Substitutions in a minibinder against a Burkholderiaceae histidine kinase

The target was a histidine kinase from Burkholderiaceae, possibly a single domain of it.

Target sequence: MTRRPVEADYDQFALWNPKHVLTPMVNRRVVIAHRDPMIGESFVLLLGLKRLAAQHMMDVDGLTVLIDDRHPQALMIDTRLGIGGHSGFVRKLSDNPTHAAMLLLALSNFLPEDPVSTLQEAGYDGHCRRPCAMWRVSEVLGDFFAPLARR

Starting binder sequence: SFLAKYRRHPFMVRWALNQFVESPNPEDRKLGRSALAVVDDDEERFPEYNDDMGYEDFKRRLDEI

Computed backbone of the complex, before any changes:
């Protein structure tokens, strides 16, 4: 049989640290950090169709305050914003026990490739390589918000 | 409303709805087809002075999604 690690083989999606939301909340809050407002607003609209309360930020400068005020359960961060191992922001979130249940996803480069090992060292839980199929993004988030007894 | 938000980025939103139509999840496909039907009806009833600059802008941004 083919033994193919899904998404860990540089596919469009890989989730090396799967998580599930700890507390069922009325609002399933997701933050999307992406510099392009047309792309970010479209993500927000389409994730809203899936009953996710998505919010777009054009950079990461306000993310710490937003996290403390709004308690997002998942973050998707475009690696072109310079976030990761170089800035240390994502590592700080990953290492913080207060945010241990937060899902941290990279919107990562295909070419030149953002290596999975670099994304892992930066503190991400997984990645969606650009260009991102919206249904794959929706699937990853849906699994994260699904009850633990999912079948 | 959905239509008001759609009209801000019509080409990008339509592109993304077509991604839902291609989903392996049948509920996603149903959602995508239903939303596209609403969009198609809106465009038929309110003829597009679709901004050609909006389409060209969308095409330039496709590589950045």
């Amino acid at each position: 049989m083919t033994r193919r690690p899904v998404e860990a083989d540089y596919d469009q999606f890989a989730l090396w640290n799967p998580k599930h939301v700890l507390t069922p909340m009325v609002n399933r809050r997701v933050v999307i950090a992406h510099r392009d407002p047309m792309i970010g607003e479209s993500f927000v609209l389409l994730l809203g169709l899936k009953r996710l309360a998505a919010q777009h930020m054009m950079d990461v400068d306000g993310l710490t305050v937003l996290i403390d005020d709004r308690h997002p359960q998942a973050l998707m961060i475009d690696t072109r914003l310079g976030i990761g191992g170089h800035s240390g922001f994502v590592r700080k979130l990953s290492d913080n026990p207060t945010h241990a249940a937060m899902l941290l996803l990279a919107l990562s480069n295909f070419l030149p490739e953002d290596p999975v090992s670099t994304l892992q060292e930066a503190g991400y839980d997984g990645h969606c390589r650009r260009p991102c199929a919206m249904w794959r993004v929706s699937e990853v988030l849906g699994d994260f918000f699904a009850p633990l007894a999912r079948r | 409303s959905f239509l008001a938000k759609y009209r801000r980025h019509p080409f990008m939103v339509r592109w993304a709805l077509n991604q839902f139509v291609e989903s392996p999840n049948p509920e996603d496909r149903k959602l995508g087809r239903s939303a596209l039907a609403v969009v198609d009806d809106d465009e038929e009833r309110f003829p597009e002075y679709n901004d050609d600059m909006g389409y060209e802008d969308f095409k330039r941004r496709l590589d950045e999604i």

All structures here were modeled, and every effect on binding is a prediction, not a measurement.

The first design made the substitution S23I in a binder loop, where serine rested against the target's Trp135. The models suggested that this change would compromise binding. No reliable bound arrangement emerged, though a bulky, branched side chain may have been hard to fit beside the indole ring. The starting binder remained the baseline.

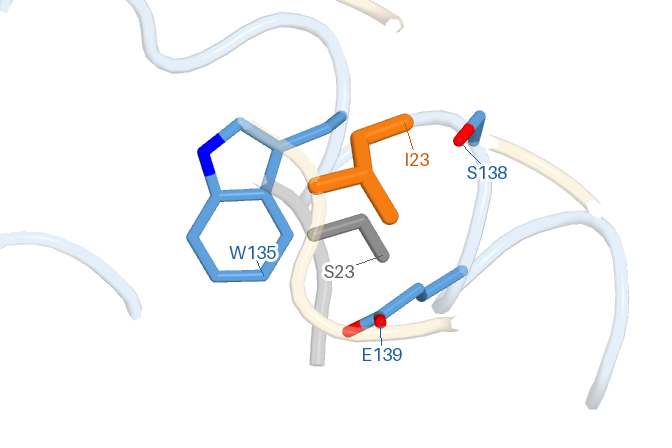
S23I beside target Trp135, Ser138 and Glu139, with the old side chain in gray, the new one in orange and target residues in blue. In every panel, a dashed line is a polar contact in that particular model; the text counts only contacts that most of the models share.

P24L replaced the neighboring proline, which also lay against target Trp135. When leucine was introduced, the complex was predicted to be weaker, and the substitution was dropped. The binder could not be placed with confidence. Proline restricts the backbone, so it may have held the loop in a shape suited to the tryptophan.

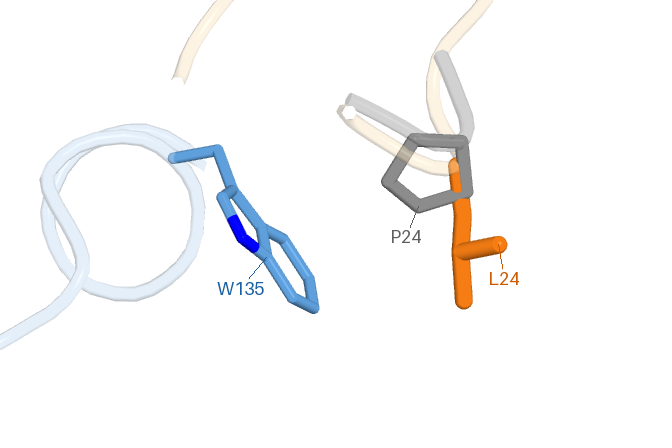
P24L beside target Trp135.

R61F altered the binder's fourth helix, where arginine formed a salt bridge with target Asp36 and packed against Met38. Predicted affinity worsened, and arginine was retained. The binding geometry was uncertain, but a phenyl ring, however suitable beside methionine, offers no charge to pair with aspartate.

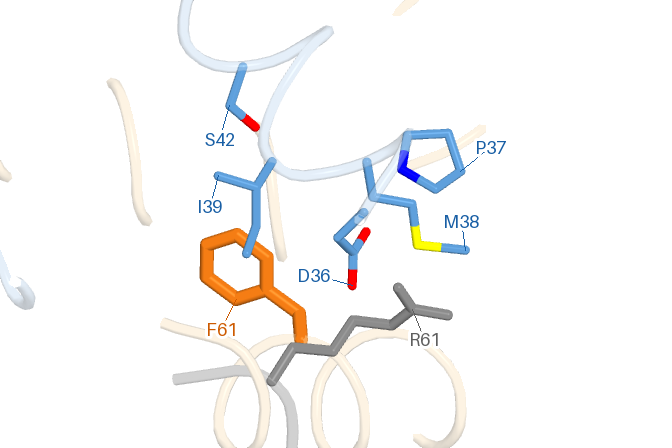
R61F with target Asp36, Pro37, Met38, Ile39 and Ser42.

The next design combined Y6L and L17E. Binder Tyr6 only grazed target Leu45, while Leu17, in the second helix, packed against target Leu46. Together these changes were expected to impair binding, and neither was kept. No dependable complex was obtained. A carboxylate against leucine was a plausible liability, but the two effects could not be separated.

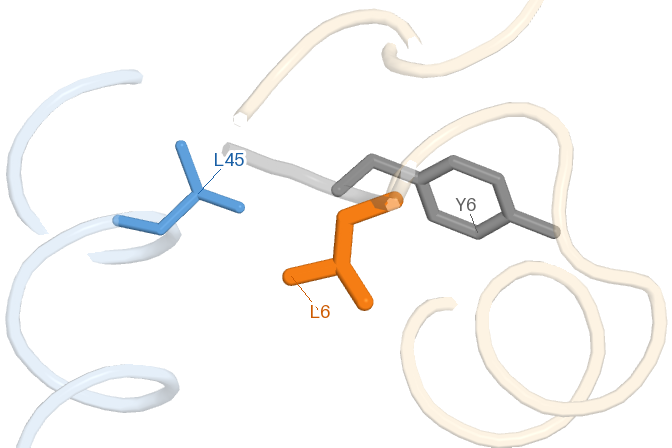
Y6L near target Leu45, with the variant overlaid on the earlier design's pose.

K5Q changed a lysine in the first helix that lay against target Leu45. With glutamine in place, the modeled complex was far tighter, and this design became the baseline. Gln5 itself only brushed target Glu41 and Leu45. Binder Arg8 lost its salt bridge and His9 its hydrogen bond to Glu41, while Trp15, Ala16 and Leu17 gained packing against target Met134, Ser42 and Leu45, respectively. Removing the charge may have let the second helix settle onto this largely nonpolar surface.

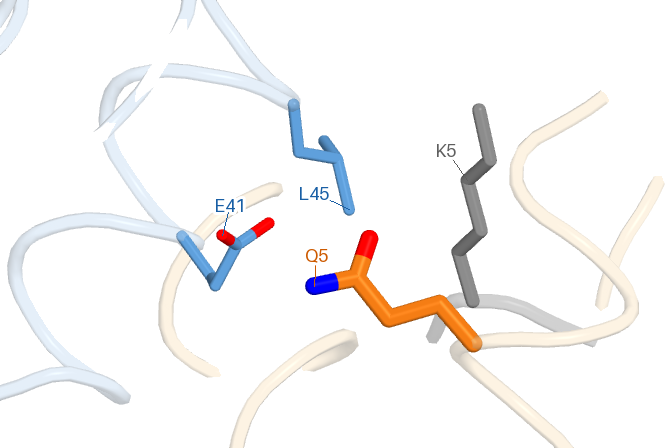
K5Q with target Glu41 and Leu45.

L31M and E64W were tried together. Leu31, in the third helix, packed against target Leu49 and Lys50. Glu64 formed salt bridges with target Arg35 and Arg80 and a backbone hydrogen bond with Arg80, although it also touched the like-charged Asp36. Computed affinity fell sharply, and the baseline stood. Met31 kept the leucine's partners, while Trp64 lay against both arginines and made backbone hydrogen bonds with target His34 and Arg80. The two salt bridges disappeared, as did the packing gained with K5Q. Either loss could have mattered, and neither substitution could be blamed alone.

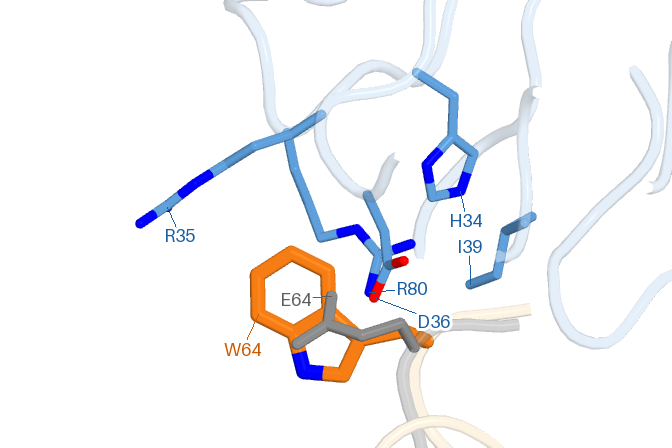
E64W with target His34, Arg35, Asp36, Ile39 and Arg80.

S23T returned to the serine beside target Trp135. Adding this methyl group was predicted to compromise binding, so serine stayed. Thr23 still touched the tryptophan, but binder Met12 and Ala16 lost contact with target Ser42, and Trp15 with Met134, while the bonds to Glu41 returned. Threonine and isoleucine both branch next to the backbone, which suggested that this loop tolerated such branching poorly.

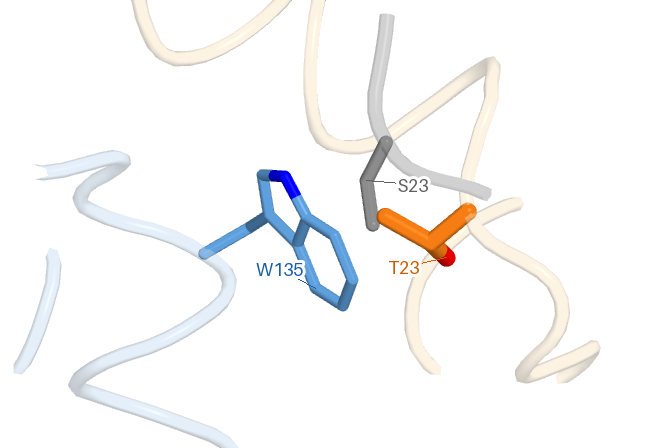
S23T beside target Trp135.

Another design paired L31R, at the contact with target Leu49 and Lys50, with R61Q, at the contact with Asp36 and Met38. When both were introduced, the predicted complex was much weaker, and the pair was discarded. No convincing bound structure resulted. One substitution would bring a positive charge toward a lysine and the other would remove an aspartate's partner, so either might have been responsible.

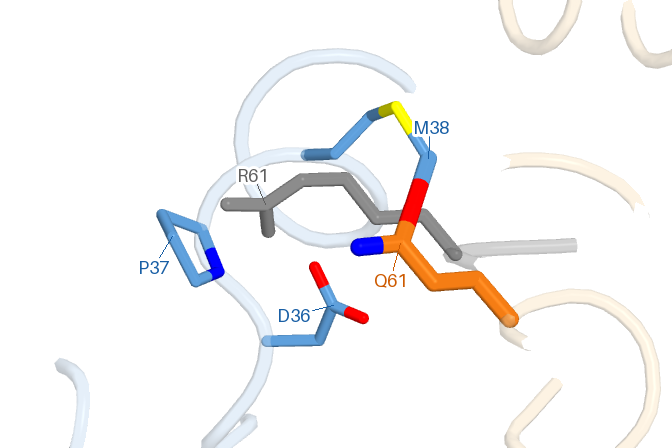
R61Q with target Asp36, Pro37 and Met38.

L31V shortened the same leucine facing target Leu49 and Lys50. Modeled affinity declined, leaving the baseline unchanged. Val31 reached only Leu49. Binder Phe20 and Ala35 lost their own contacts with that residue, and Leu17 lost target Leu45. Nonpolar character alone was apparently insufficient, and leucine's reach and shape probably supported the surrounding cluster.

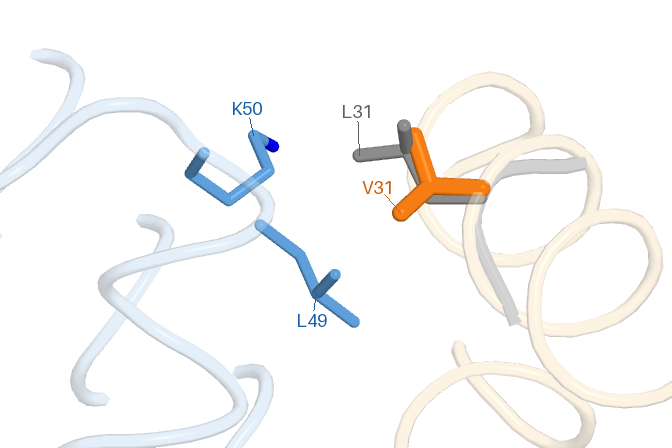
L31V with target Leu49 and Lys50.

I65Y replaced the binder's C-terminal isoleucine, which touched target Ile39, Pro131 and Met134. The models indicated that tyrosine would improve binding, and the design became the new baseline. Tyr65 packed against target Ile39, Phe43, Pro131 and Cys132. Its hydroxyl hydrogen-bonded to the Cys132 backbone, and its own backbone bonded to target Arg80 and Arg130. Binder Gln19 also gained a hydrogen bond to the backbone of target Met134. A site lined with both nonpolar side chains and available backbone groups may have suited a residue with some polarity.

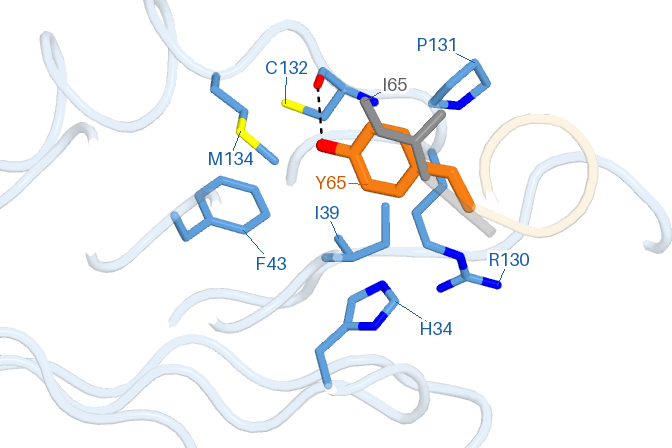
I65Y with target His34, Ile39, Phe43, Arg130, Pro131, Cys132 and Met134.

L17K changed the second-helix leucine, which now packed against target Leu45. With lysine there, the complex was computed to be far weaker, and leucine was kept. The models gave no trustworthy placement. Together with the earlier design containing L17E, this suggested that a charge of either sign was costly against the target's leucine patch, though only lysine was tested alone.

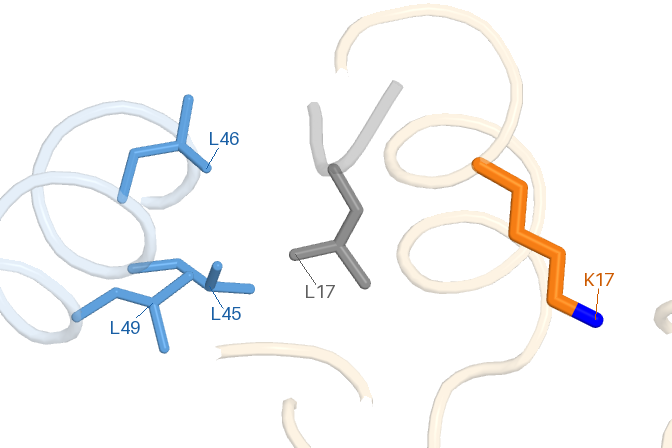
L17K near target Leu45, Leu46 and Leu49, with the variant overlaid on the earlier design's pose.

A16E was combined with M53L. Binder Ala16 sat against target Ser42 and Leu46, whereas Met53 had no consistent target contact. Predicted affinity worsened, and neither substitution was carried forward. Glu16 touched target Leu46 and Met134 and hydrogen-bonded to the Met134 backbone, but binder Trp15 lost Ile39 and Met134, and Leu17 lost Leu45. The larger, charged side chain may have displaced the helix. Leu53 stayed clear of the target, although an effect on the binder's fold could not be excluded.

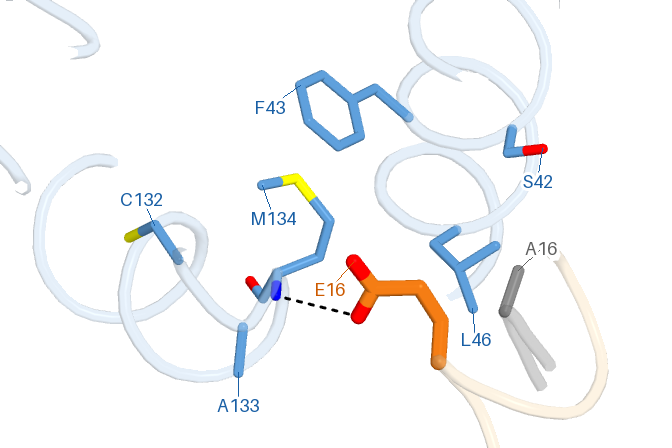
A16E with target Ser42, Phe43, Leu46, Cys132, Ala133 and Met134.

V13F and E64D came next. Binder Val13 packed against target Leu45, and Glu64 by now made only its backbone hydrogen bond with target Arg80. The pair was expected to compromise binding and was set aside. Yet Phe13 spread across target Glu41, Ser42 and Leu45, and Asp64 formed salt bridges with Arg35 and Arg80. Asp64 also lay near the like-charged Asp36, and binder Tyr65 lost its backbone bond to Arg80. These costs may have outweighed the gains, but the contacts gave no clear explanation.

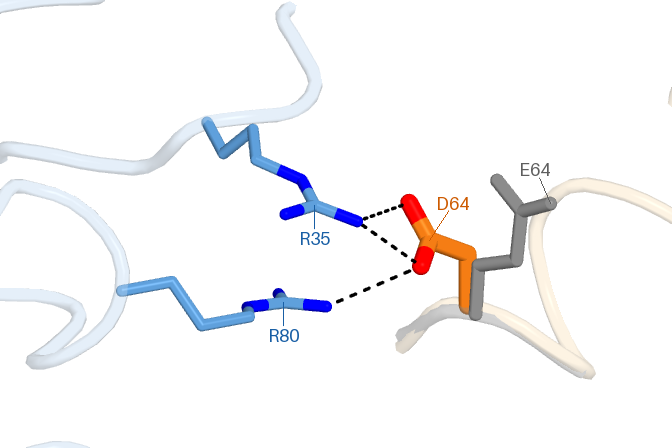
E64D with target Arg35 and Arg80.

Q5F was paired with E48P. In the baseline, Gln5 packed against target Leu45, and Glu48 lay in a binder loop with no steady target contact. When both were introduced, the predicted complex was tighter, and both entered the baseline. Phe5 lay against target Met38 and Glu41, and binder Ala35 regained contact with target Leu49, while Pro48 remained off the interface. The ring may have covered the methionine favorably, and proline may have stiffened its loop, but neither was tested alone.

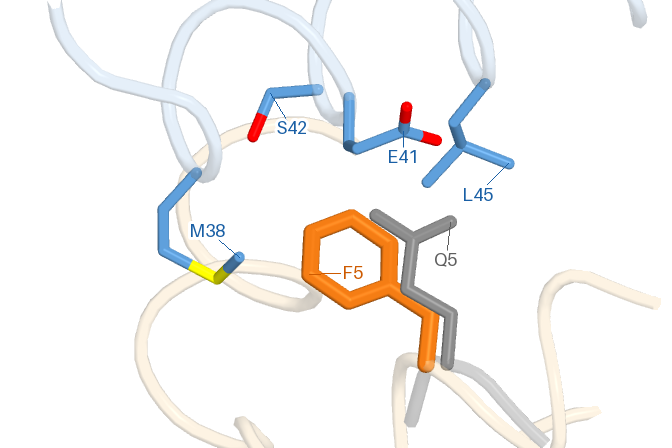
Q5F with target Met38, Glu41, Ser42 and Leu45.

R61E reversed the charge of the arginine that engaged target Asp36 and Met38. Computed affinity dropped, and arginine again stayed. Glu61 made no lasting target contact, binder Phe5 lost Met38, and Gln19 lost its bond to Met134. Repulsion from Asp36 was plausible, but the common feature of all three replacements at this position was loss of the positive charge.

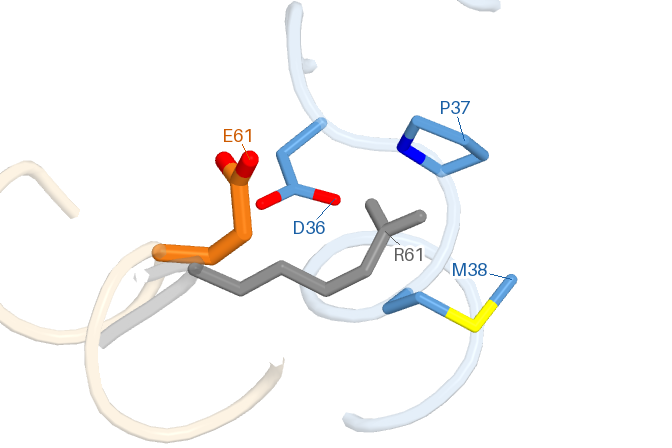
R61E with target Asp36, Pro37 and Met38.

Y65Q replaced the terminal tyrosine, with its packing against target Ile39, Phe43, Pro131 and Cys132 and its hydrogen bonds to Arg80, Arg130 and Cys132. Binding was predicted to be essentially unaffected, and the baseline kept tyrosine. Gln65 retained only the contacts with Ile39 and Pro131. The ring and its extra bonds therefore seemed dispensable, and could not by themselves explain the earlier gain over isoleucine.

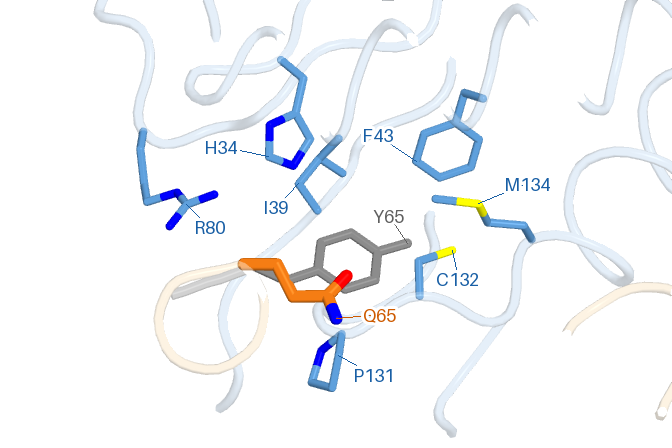
Y65Q with target His34, Ile39, Phe43, Arg80, Pro131, Cys132 and Met134.

Q19K changed the second-helix glutamine that packed against target Met134 and hydrogen-bonded to its backbone. With lysine introduced, the modeled complex was far weaker, and the substitution was rejected. Lys19 touched target Ala133 instead, and the hydrogen bond was gone. Despite some new contacts elsewhere, binder Phe2 and Val13 lost target Leu45, and Trp15 lost Ile39. The neutral amide may have anchored the helix in a way that lysine could not.

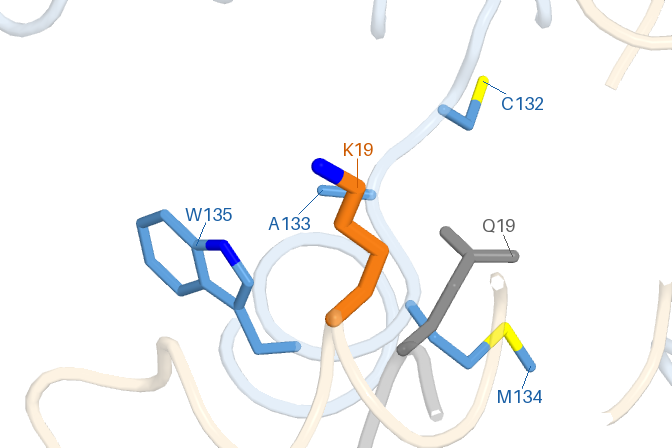
Q19K with target Cys132, Ala133, Met134 and Trp135.

The best design overall carried K5F, E48P and I65Y relative to the start. It was predicted to bind far better than the starting binder, with a confidently modeled interface.

Final binder sequence: SFLAFYRRHPFMVRWALNQFVESPNPEDRKLGRSALAVVDDDEERFPPYNDDMGYEDFKRRLDEY

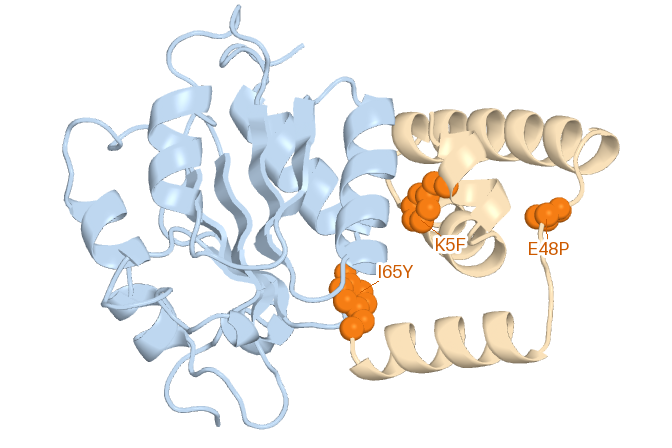
The whole final complex, with the target in pale blue, the binder in pale orange and side chains that differ from the start as orange spheres.

The predictions favored a largely nonpolar binder face over the target's Met38, Ile39, Leu45, Leu46 and Leu49, supplied by Phe2, Phe5, Met12, Val13, Trp15, Ala16, Leu17, Phe20 and Leu31. Within it, they preferred an uncharged residue at 5, leucine at 17 and 31 and, less certainly, a small residue at 16. Beside target Trp135, they favored serine at 23 and proline at 24.

The favored polar anchors were Arg61 against target Asp36 and Gln19 against the Met134 backbone. Binder Asp28 also paired with target Lys50, but was never varied. At position 65, tyrosine and glutamine served about equally. The models argued against charges on the leucine patch, branching at 23, lysine at 19 and loss of the positive charge at 61. Extra salt bridges to target Glu41, Arg35 or Arg80 did not ensure better predicted binding, and those to Glu41 repeatedly came with lost packing along the binder's second helix.